# Side-chain swaps in a minibinder against a DUF4180 protein

The site on this DUF4180 domain-containing protein, from the Terrabacteria group, posed a problem of mixed chemistry. Its largely helical surface placed tyrosines, a leucine and an isoleucine beside charged aspartates and glycines with no side chain to grip. A binder had to cover the greasy parts while leaving the polar groups with partners or water.

Target sequence: MTTTLETIHDVPVLMCAAEGGRIARESDALDLIGDAGYQGAGWVVVPVERFDEAFFELRTRVAGDIVQKFVQYGVRLAVIGDISRHTEASSSLRDFVRECNRGRQTWFLTDLDELRDRLRG

Starting binder, 79 residues: SEDRAIREMLRELRKINPEAARIAERLVKLDKHAGMIVLGMWRGFLRHVESGEESPEEEMQRFFRALLRLAKRARKENR

In silico complex, binder last:
């Protein structure tokens, strides 16, 4: 299975495996949103390995389009992994990630321990 | 194609749970995005039934509840 339902601090979370198909467009987001809805999860957690380079290039609009679908359907997204090579190369991405992380809708976090810490509060 | 996948889903769902099928059909007609969400839910259902972790009846109840939640959200948005 490519997704697993987990509970973190009483929050149901749909965990995506690092291995699997690319998450590159709106239809990929809608599939995950549907799976989360089926399982009763309010969060979808995606390892950075599931995205290609275009996601981290804001000019492509891939990230914006995907995030917008999660917002539209009330499912929160956490992207887990080291994205420093992307944020070091792009101040606009760095700003985008910072703004996302200040909210409660979309998070870009280094690892699962950080996710667990955030979901506690 | 997504259209073919949705038609196949509805065909199978009608065999299993006609009430769920009627709700799914309404959501598919509502707009393309609602239809794609239902398809994602259906694919999740199929993966879980195939795994054998829970009975097909329990998985169908989970699917039905998810359909009802989506339908409630869609009705609220149409106000």
């Amino acid at each position: 299975m490519t997704t697993t339902l987990e509970t973190i601090h009483d929050v149901p979370v749909l965990m995506c495996a690092a291995e699997g198909g690319r998450i590159a467009r709106e239809s990929d987001a809608l599939d995950l949103i549907g799976d989360a809805g089926y399982q009763g999860a309010g969060w979808v957690v995606v390892p950075v390995e599931r995205f290609d380079e275009a996601f981290f290039e804001l000019r492509t609009r891939v990230a914006g389009d995907i995030v917008q679908k999660f917002v539209q359907y009330g499912v929160r997204l956490a992207v887990i992994g080291d994205i420093s090579r992307h944020t070091e190369a792009s101040s606009s991405l760095r700003d985008f990630v910072r703004e996302c992380n200040r909210g409660r809708q979309t998070w870009f976090l280094t690892d699962l321990d950080e996710l667990r810490d955030r979901l506690r509060g | 194609s997504e259209d073919r996948a949705i038609r196949e889903m509805l065909r199978e769902l009608r065999k299993i749970n006609p009430e769920a099928a009627r709700i799914a059909e309404r959501l598919v007609k509502l707009d393309k995005h609602a239809g794609m969400i239902v398809l994602g839910m259906w694919r999740g259902f199929l993966r879980h039934v195939e795994s054998g972790e829970e009975s097909p009846e329990e998985e169908m109840q989970r699917f039905f509840r998810a359909l009802l939640r989506l339908a409630k959200r869609a009705r609220k948005e149409n106000r």

All structures and binding effects here were predicted by computation, and none is an experimental finding.

At the start, binder helix 3 lay along the site. Its H33, M36 and I37 covered target L30, while its R43 and R47 formed salt bridges with target D31 and D35. Binder F45, H48, R62, F63 and A66 gathered around target Y38. A script chose the swaps, all in the binder, and each variant was compared with the baseline, the best design up to that point.

## Variant 1: F45Y

F45Y was predicted to make the binder less sticky toward the target. F45, on helix 3, had rested against target Y38, but the tyrosine variant could not be placed reliably. Tyrosine adds a hydroxyl that is costly to bury without a partner, which may have been the difficulty. The starting design remained the baseline.

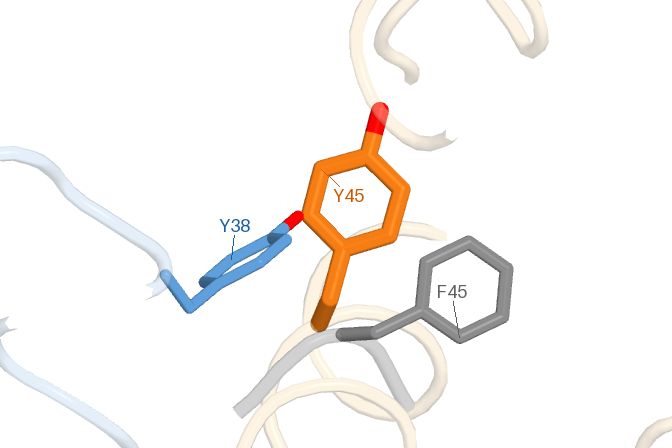
F45Y laid onto the baseline pose near target Y38, with the old side chain in gray, the new one in orange and target residues in blue. The close-ups each come from a single predicted structure, whose polar contacts are dashed; the discussion ignores those that don't recur across predictions.

## Variant 2: R62Y

When R62Y was introduced into the baseline, predicted binding declined. R62, on helix 4, had leaned on target Y38, and the variant gave no trustworthy arrangement of the two chains. A rigid ring may have fitted less easily there than a flexible side chain. The swap was dropped.

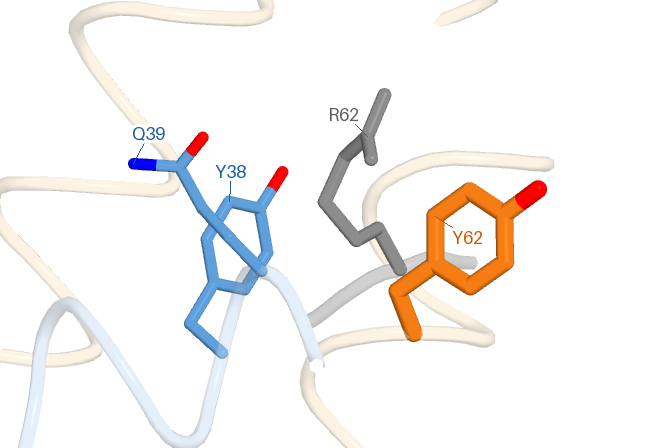
R62Y with target Y38 and Q39.

## Variant 3: G44A

G44A rendered the binder far more potent in predicted binding. Glycine at this helix 3 position had only grazed target D35 and Y38, whereas alanine settled against both. Binder E59 also gained a backbone hydrogen bond with target Y38.

The added methyl group probably filled a small gap, and alanine also favors a helix more than glycine does, so fit and stability may both have contributed. G44A was carried into the baseline.

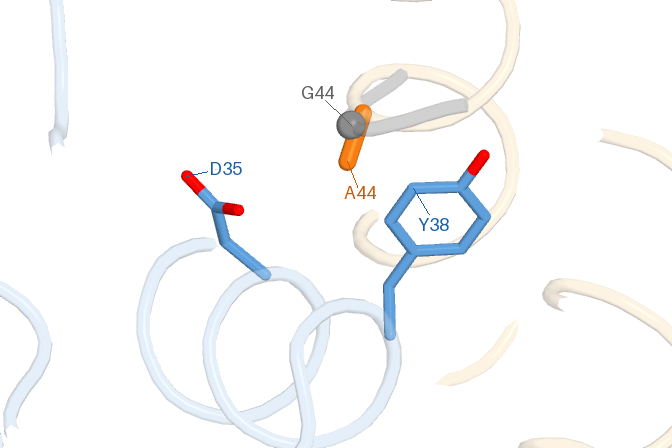
G44A with target D35 and Y38.

## Variant 4: F45Y

Owing to F45Y, now tried beside A44, the modelled complex weakened greatly. F45 had still been touching target Y38, and the tyrosine again left the binding geometry uncertain. Losses on two backgrounds suggested that this position preferred a ring without a hydroxyl. F45 stayed.

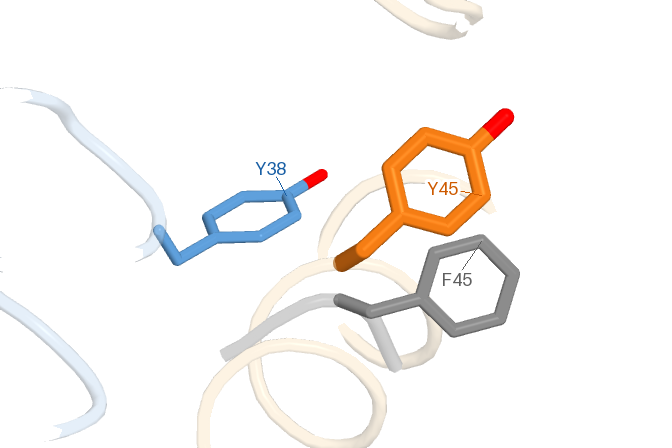
F45Y laid onto the baseline pose, with target Y38.

## Variant 5: H33D + F45Y + R69N + R73I

H33D + F45Y + R69N + R73I left the binder far less sticky in the prediction. Binder H33 had touched target L30 and hydrogen-bonded to K69, and binder F45 had met target Y38. On helix 4, R69 and R73 had bonded to the backbone of target G37 and Y73, respectively.

No dependable complex emerged to show what replaced these contacts. F45Y was a plausible culprit, having caused a large loss alone, but the other swaps could not be judged separately. None was kept.

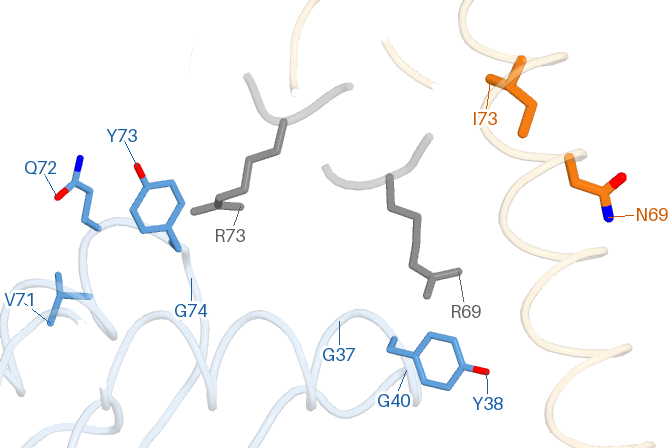
R73I and R69N laid onto the baseline pose, with target G37, Y38, G40 and V71 through G74.

## Variant 6: R62Q

When R62Q entered the baseline, predicted binding fell sharply. Arginine had lain against target Y38, and the shorter, neutral glutamine produced no credible docking. The contacts did not explain a loss this large, and the baseline was unchanged.

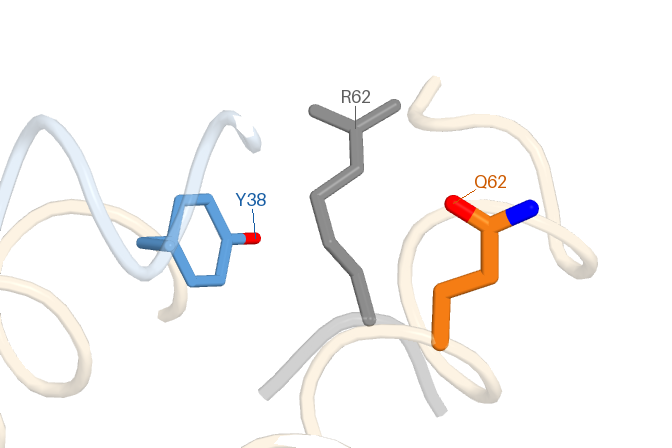
R62Q laid onto the baseline pose, with target Y38.

## Variant 7: I37A + A44L + H48R + R62K

I37A + A44L + H48R + R62K made the binder much less potent in the model. Binder I37 had covered target L30, I33 and Y73, while binder A44, H48 and R62 had all touched target Y38. The variant's placement was unreliable.

Alanine at 37 may have left a hollow, and leucine at 44 may have overfilled a narrow space, but neither idea was tested alone. The set was discarded.

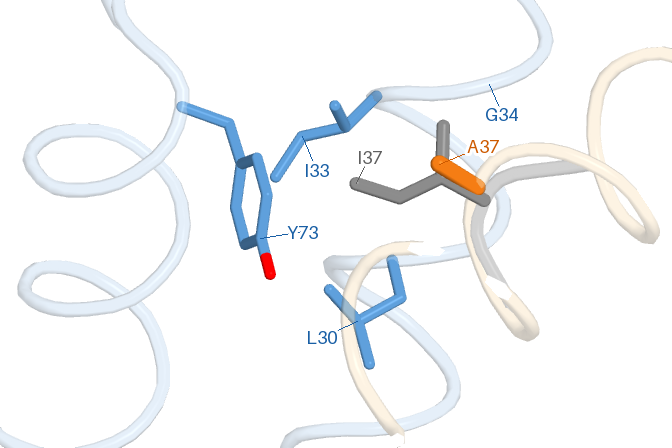
I37A laid onto the baseline pose, with target L30, I33, G34 and Y73.

## Variant 8: R43Y

With R43Y, the predicted complex became far weaker. R43, on helix 3, had formed a salt bridge with target D31. The tyrosine made no lasting contact with the target, and the binder adopted a different orientation. This suggested that the charge pair helped hold the helix in register. R43 was retained.

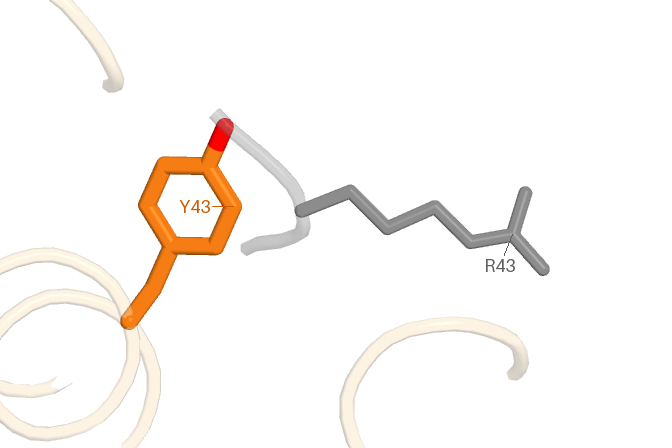
R43Y with the old binder laid onto the new pose, where no target residue was close enough to draw.

## Variant 9: I37V

I37V made the binder stickier, according to the prediction. Valine touched the same target residues as isoleucine, L30, I33 and Y73, and binder A34 gained a backbone hydrogen bond with target Y73.

Valine keeps the branched, nonpolar shape with one carbon fewer. It may have let helix 3 sit closer while still covering the hydrophobic patch. I37V joined G44A in the baseline.

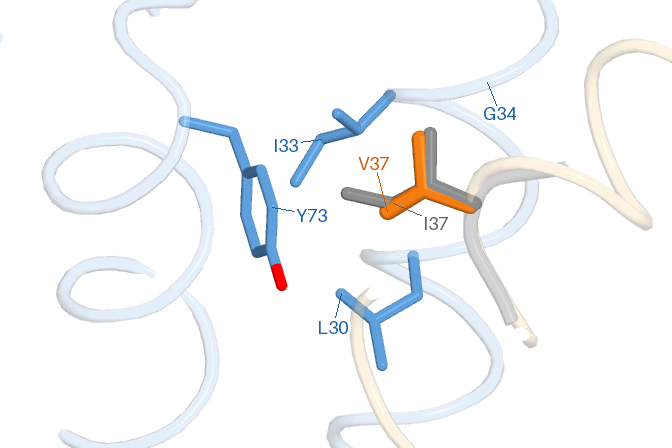
I37V with target L30, I33, G34 and Y73.

## Variant 10: V37I + G40T + A44E + R47E

When V37I + G40T + A44E + R47E was applied, predicted binding dropped steeply. Binder V37 had covered the patch around target L30, and binder G40 had skimmed target D31, G34 and D35. Binder A44 and R47 had both met target D35, the arginine through a salt bridge.

The variant had no convincing bound arrangement. Two new glutamates near an aspartate would be expected to repel it, and threonine may have crowded the space at 40. Returning to isoleucine also undid the previous gain. The blame could not be divided, and all four were dropped.

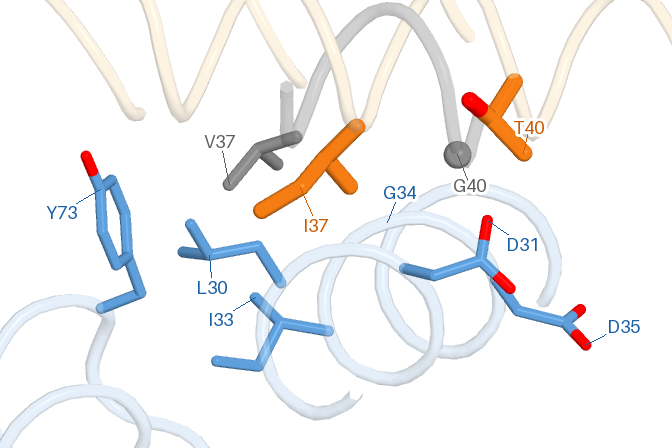
V37I and G40T laid onto the baseline pose, with target L30, D31, I33, G34, D35 and Y73.

## Variant 11: M36L + E59A + A74V + E77L

M36L + E59A + A74V + E77L raised the binder's predicted potency. On helix 3, L36 kept methionine's contacts with target S27 and L30. On helix 4, A59 gave up glutamate's hydrogen bond to target Y38 and only brushed it, but binder E54, in a loop, gained a bond to that tyrosine.

Farther along helix 4, V74 came lightly against target Y73, where alanine had made no regular contact. L77 nestled against target Q72 and Y73, whereas glutamate had merely grazed Q72. Binder R73 lost its hydrogen bond to the backbone of target Y73 and gained one to that of V71.

Extra nonpolar cover around target Y73 was a reasonable explanation, though no single swap could be credited. All four were carried forward.

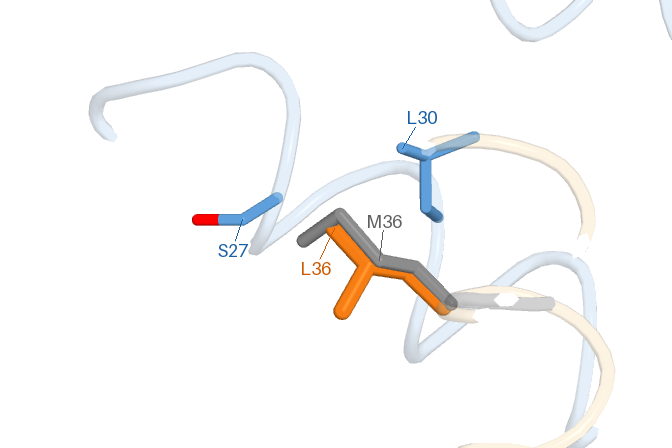
M36L with target S27 and L30.

## Variant 12: R62E

With R62E, the modelled complex stayed about as strong as before. Glutamate lay against target Y38 as arginine had, despite the reversed charge. On this baseline, the contact seemed to rely on the side chain's carbon stem more than its tip. The swap was not adopted.

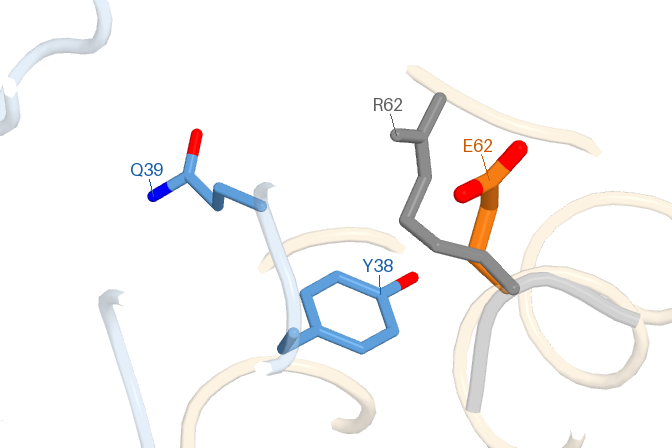
R62E with target Y38 and Q39.

## Variant 13: M41Y + A59F + L70F + R73W

M41Y + A59F + L70F + R73W was predicted to render the binder far less sticky. Binder M41 had lain over target G34, and binder A59 had been at the edge of target Y38. Binder L70 and R73 had flanked target Y73, with the arginine also bonding to the backbone of target V71 and Q72.

The variant could not be docked with any certainty. Four bulky rings may have overcrowded a close-fitting interface, although their separate effects were unknown. The baseline stood.

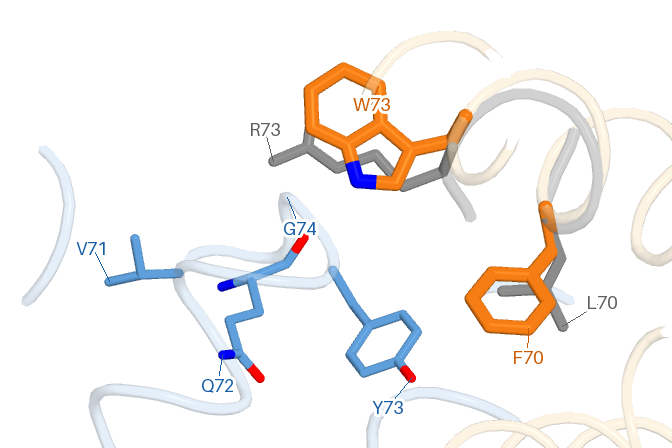
R73W and L70F laid onto the baseline pose, with target V71, Q72, Y73 and G74.

## Variant 14: K32R + H33D + E57A + R73T

When K32R + H33D + E57A + R73T was introduced, predicted binding held roughly steady. Binder positions 32 and 57 had no persistent target contact before or after. Binder D33 still touched target L30 and replaced histidine's hydrogen bond to target K69 with a salt bridge. Binder T73 stayed against target Y73 but lacked arginine's bonds to the target backbone.

A gain and a loss may have cancelled, or both may have mattered little. The set was not kept.

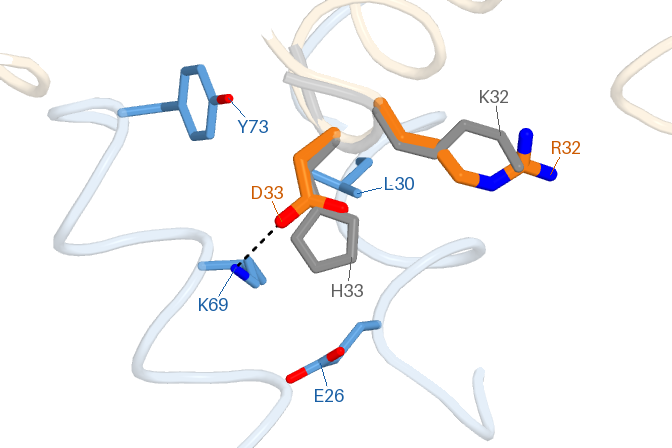
H33D and K32R with target E26, L30, K69 and Y73.

## Variant 15: E2L

E2L left the binder neither more nor less potent in the model. Both side chains, near the start of helix 1, only glanced off target S27. The position was probably too peripheral for leucine to bury useful surface, and E2 remained.

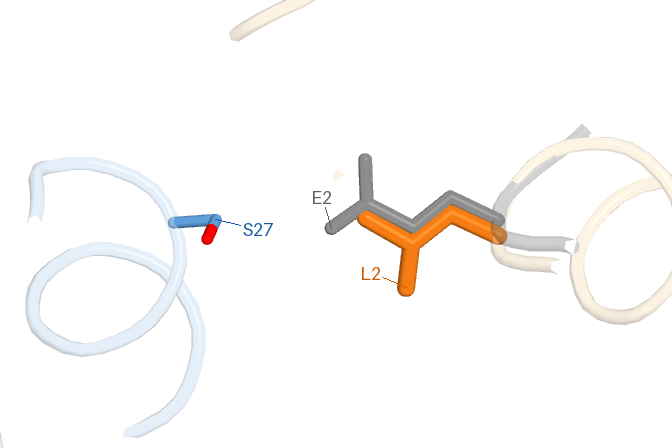
E2L with target S27.

## Variant 16: R62Q

With R62Q on the current baseline, the complex kept about the same predicted strength. Glutamine preserved the contact with target Y38 and added a hydrogen bond to its backbone, without a clear benefit.

The same swap had caused a large predicted loss in variant 6. The intervening changes may have made the interface less dependent on R62, though the contacts did not establish this. Arginine was kept.

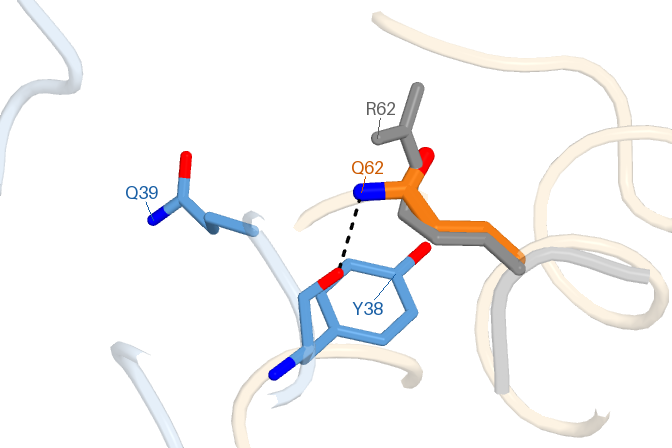
R62Q with target Y38 and Q39.

## Variant 17: E12V + R62Q + F63L + R73I

E12V + R62Q + F63L + R73I made the binder no more or less sticky in the prediction. Position 12, on helix 1, stayed clear of the target. Binder Q62 again bonded to the backbone of target Y38, and binder L63 touched that tyrosine as phenylalanine had. Binder I73 kept contact with target Y73 while losing the bonds to the target's V71 and Q72 backbone.

Elsewhere, binder M41 reached target G37, and binder A59 gained a backbone hydrogen bond with target Y38. Both tyrosines stayed covered, which may explain the even result. The baseline did not change.

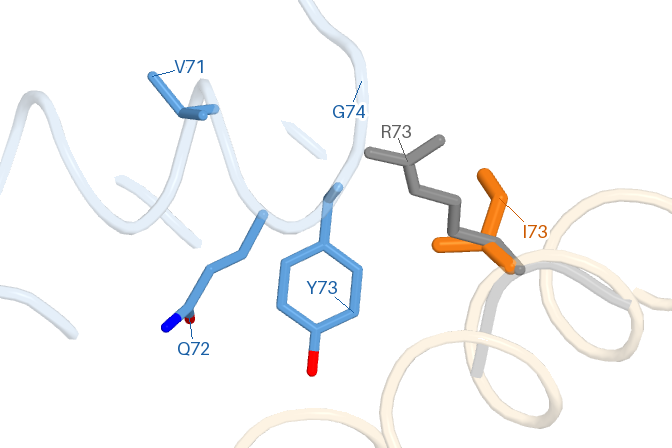
R73I with target V71, Q72, Y73 and G74.

## Variant 18: R69V

When R69V was placed in the baseline, predicted binding was essentially unchanged. Arginine had reached from helix 4 to hydrogen-bond with the backbone of target G37, while valine made no sustained contact. That bond apparently added little, perhaps because water could replace it. The swap was not taken up.

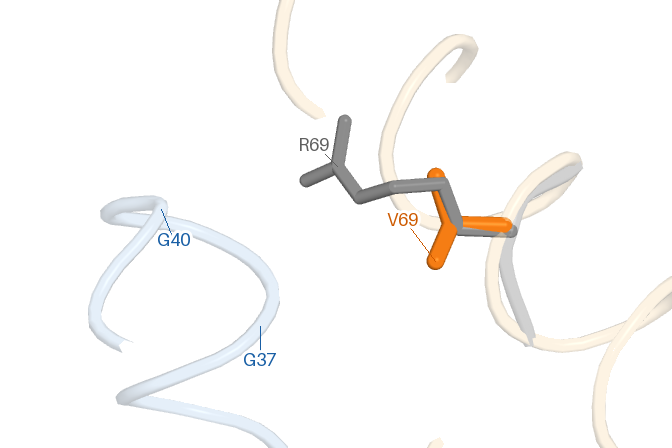
R69V with target G37 and G40.

## The resulting design

The best design was variant 11, which differed from the start by M36L + I37V + G44A + E59A + A74V + E77L. Its predicted binding was far better than that of the starting design, and its interface was modelled with confidence.

Final sequence: SEDRAIREMLRELRKINPEAARIAERLVKLDKHAGLVVLGMWRAFLRHVESGEESPEEAMQRFFRALLRLAKRVRKLNR

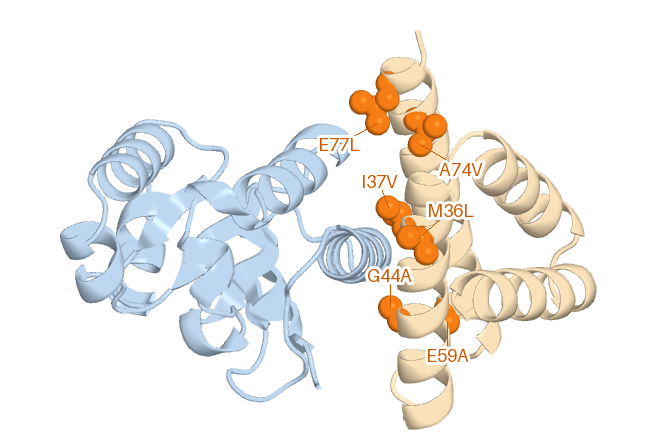
The whole final complex, with the target in pale blue, the binder in pale orange and side chains that differ from the start as orange spheres.

## What this target wants from a binder

The predictions favored a close fit along binder helix 3, with compact nonpolar side chains at its center. Alanine at 44 suited target D35 and Y38, and valine at 37 suited target L30, I33 and Y73. Phenylalanine was preferred to tyrosine at 45, beside target Y38. Leucines at binder positions 36, 70 and 77 extended the cover over target L30 and Y73, although L36 and L77 were favored only as part of a group.

The models also favored positive charge opposite the target's aspartates. The evidence was direct for binder R43 with target D31, and came only from a combined variant for binder R47 with target D35. On the later baseline, binder positions 33, 62, 63, 69 and 73 accepted some alternatives, and extra hydrogen bonds did not reliably improve predicted binding.

The predictions argued against tyrosine at 43 or 45, and at 62 in the starting design. Less directly, they disfavored acidic side chains facing target D35, bulky residues at 40 and 44, and several large aromatic rings added at once.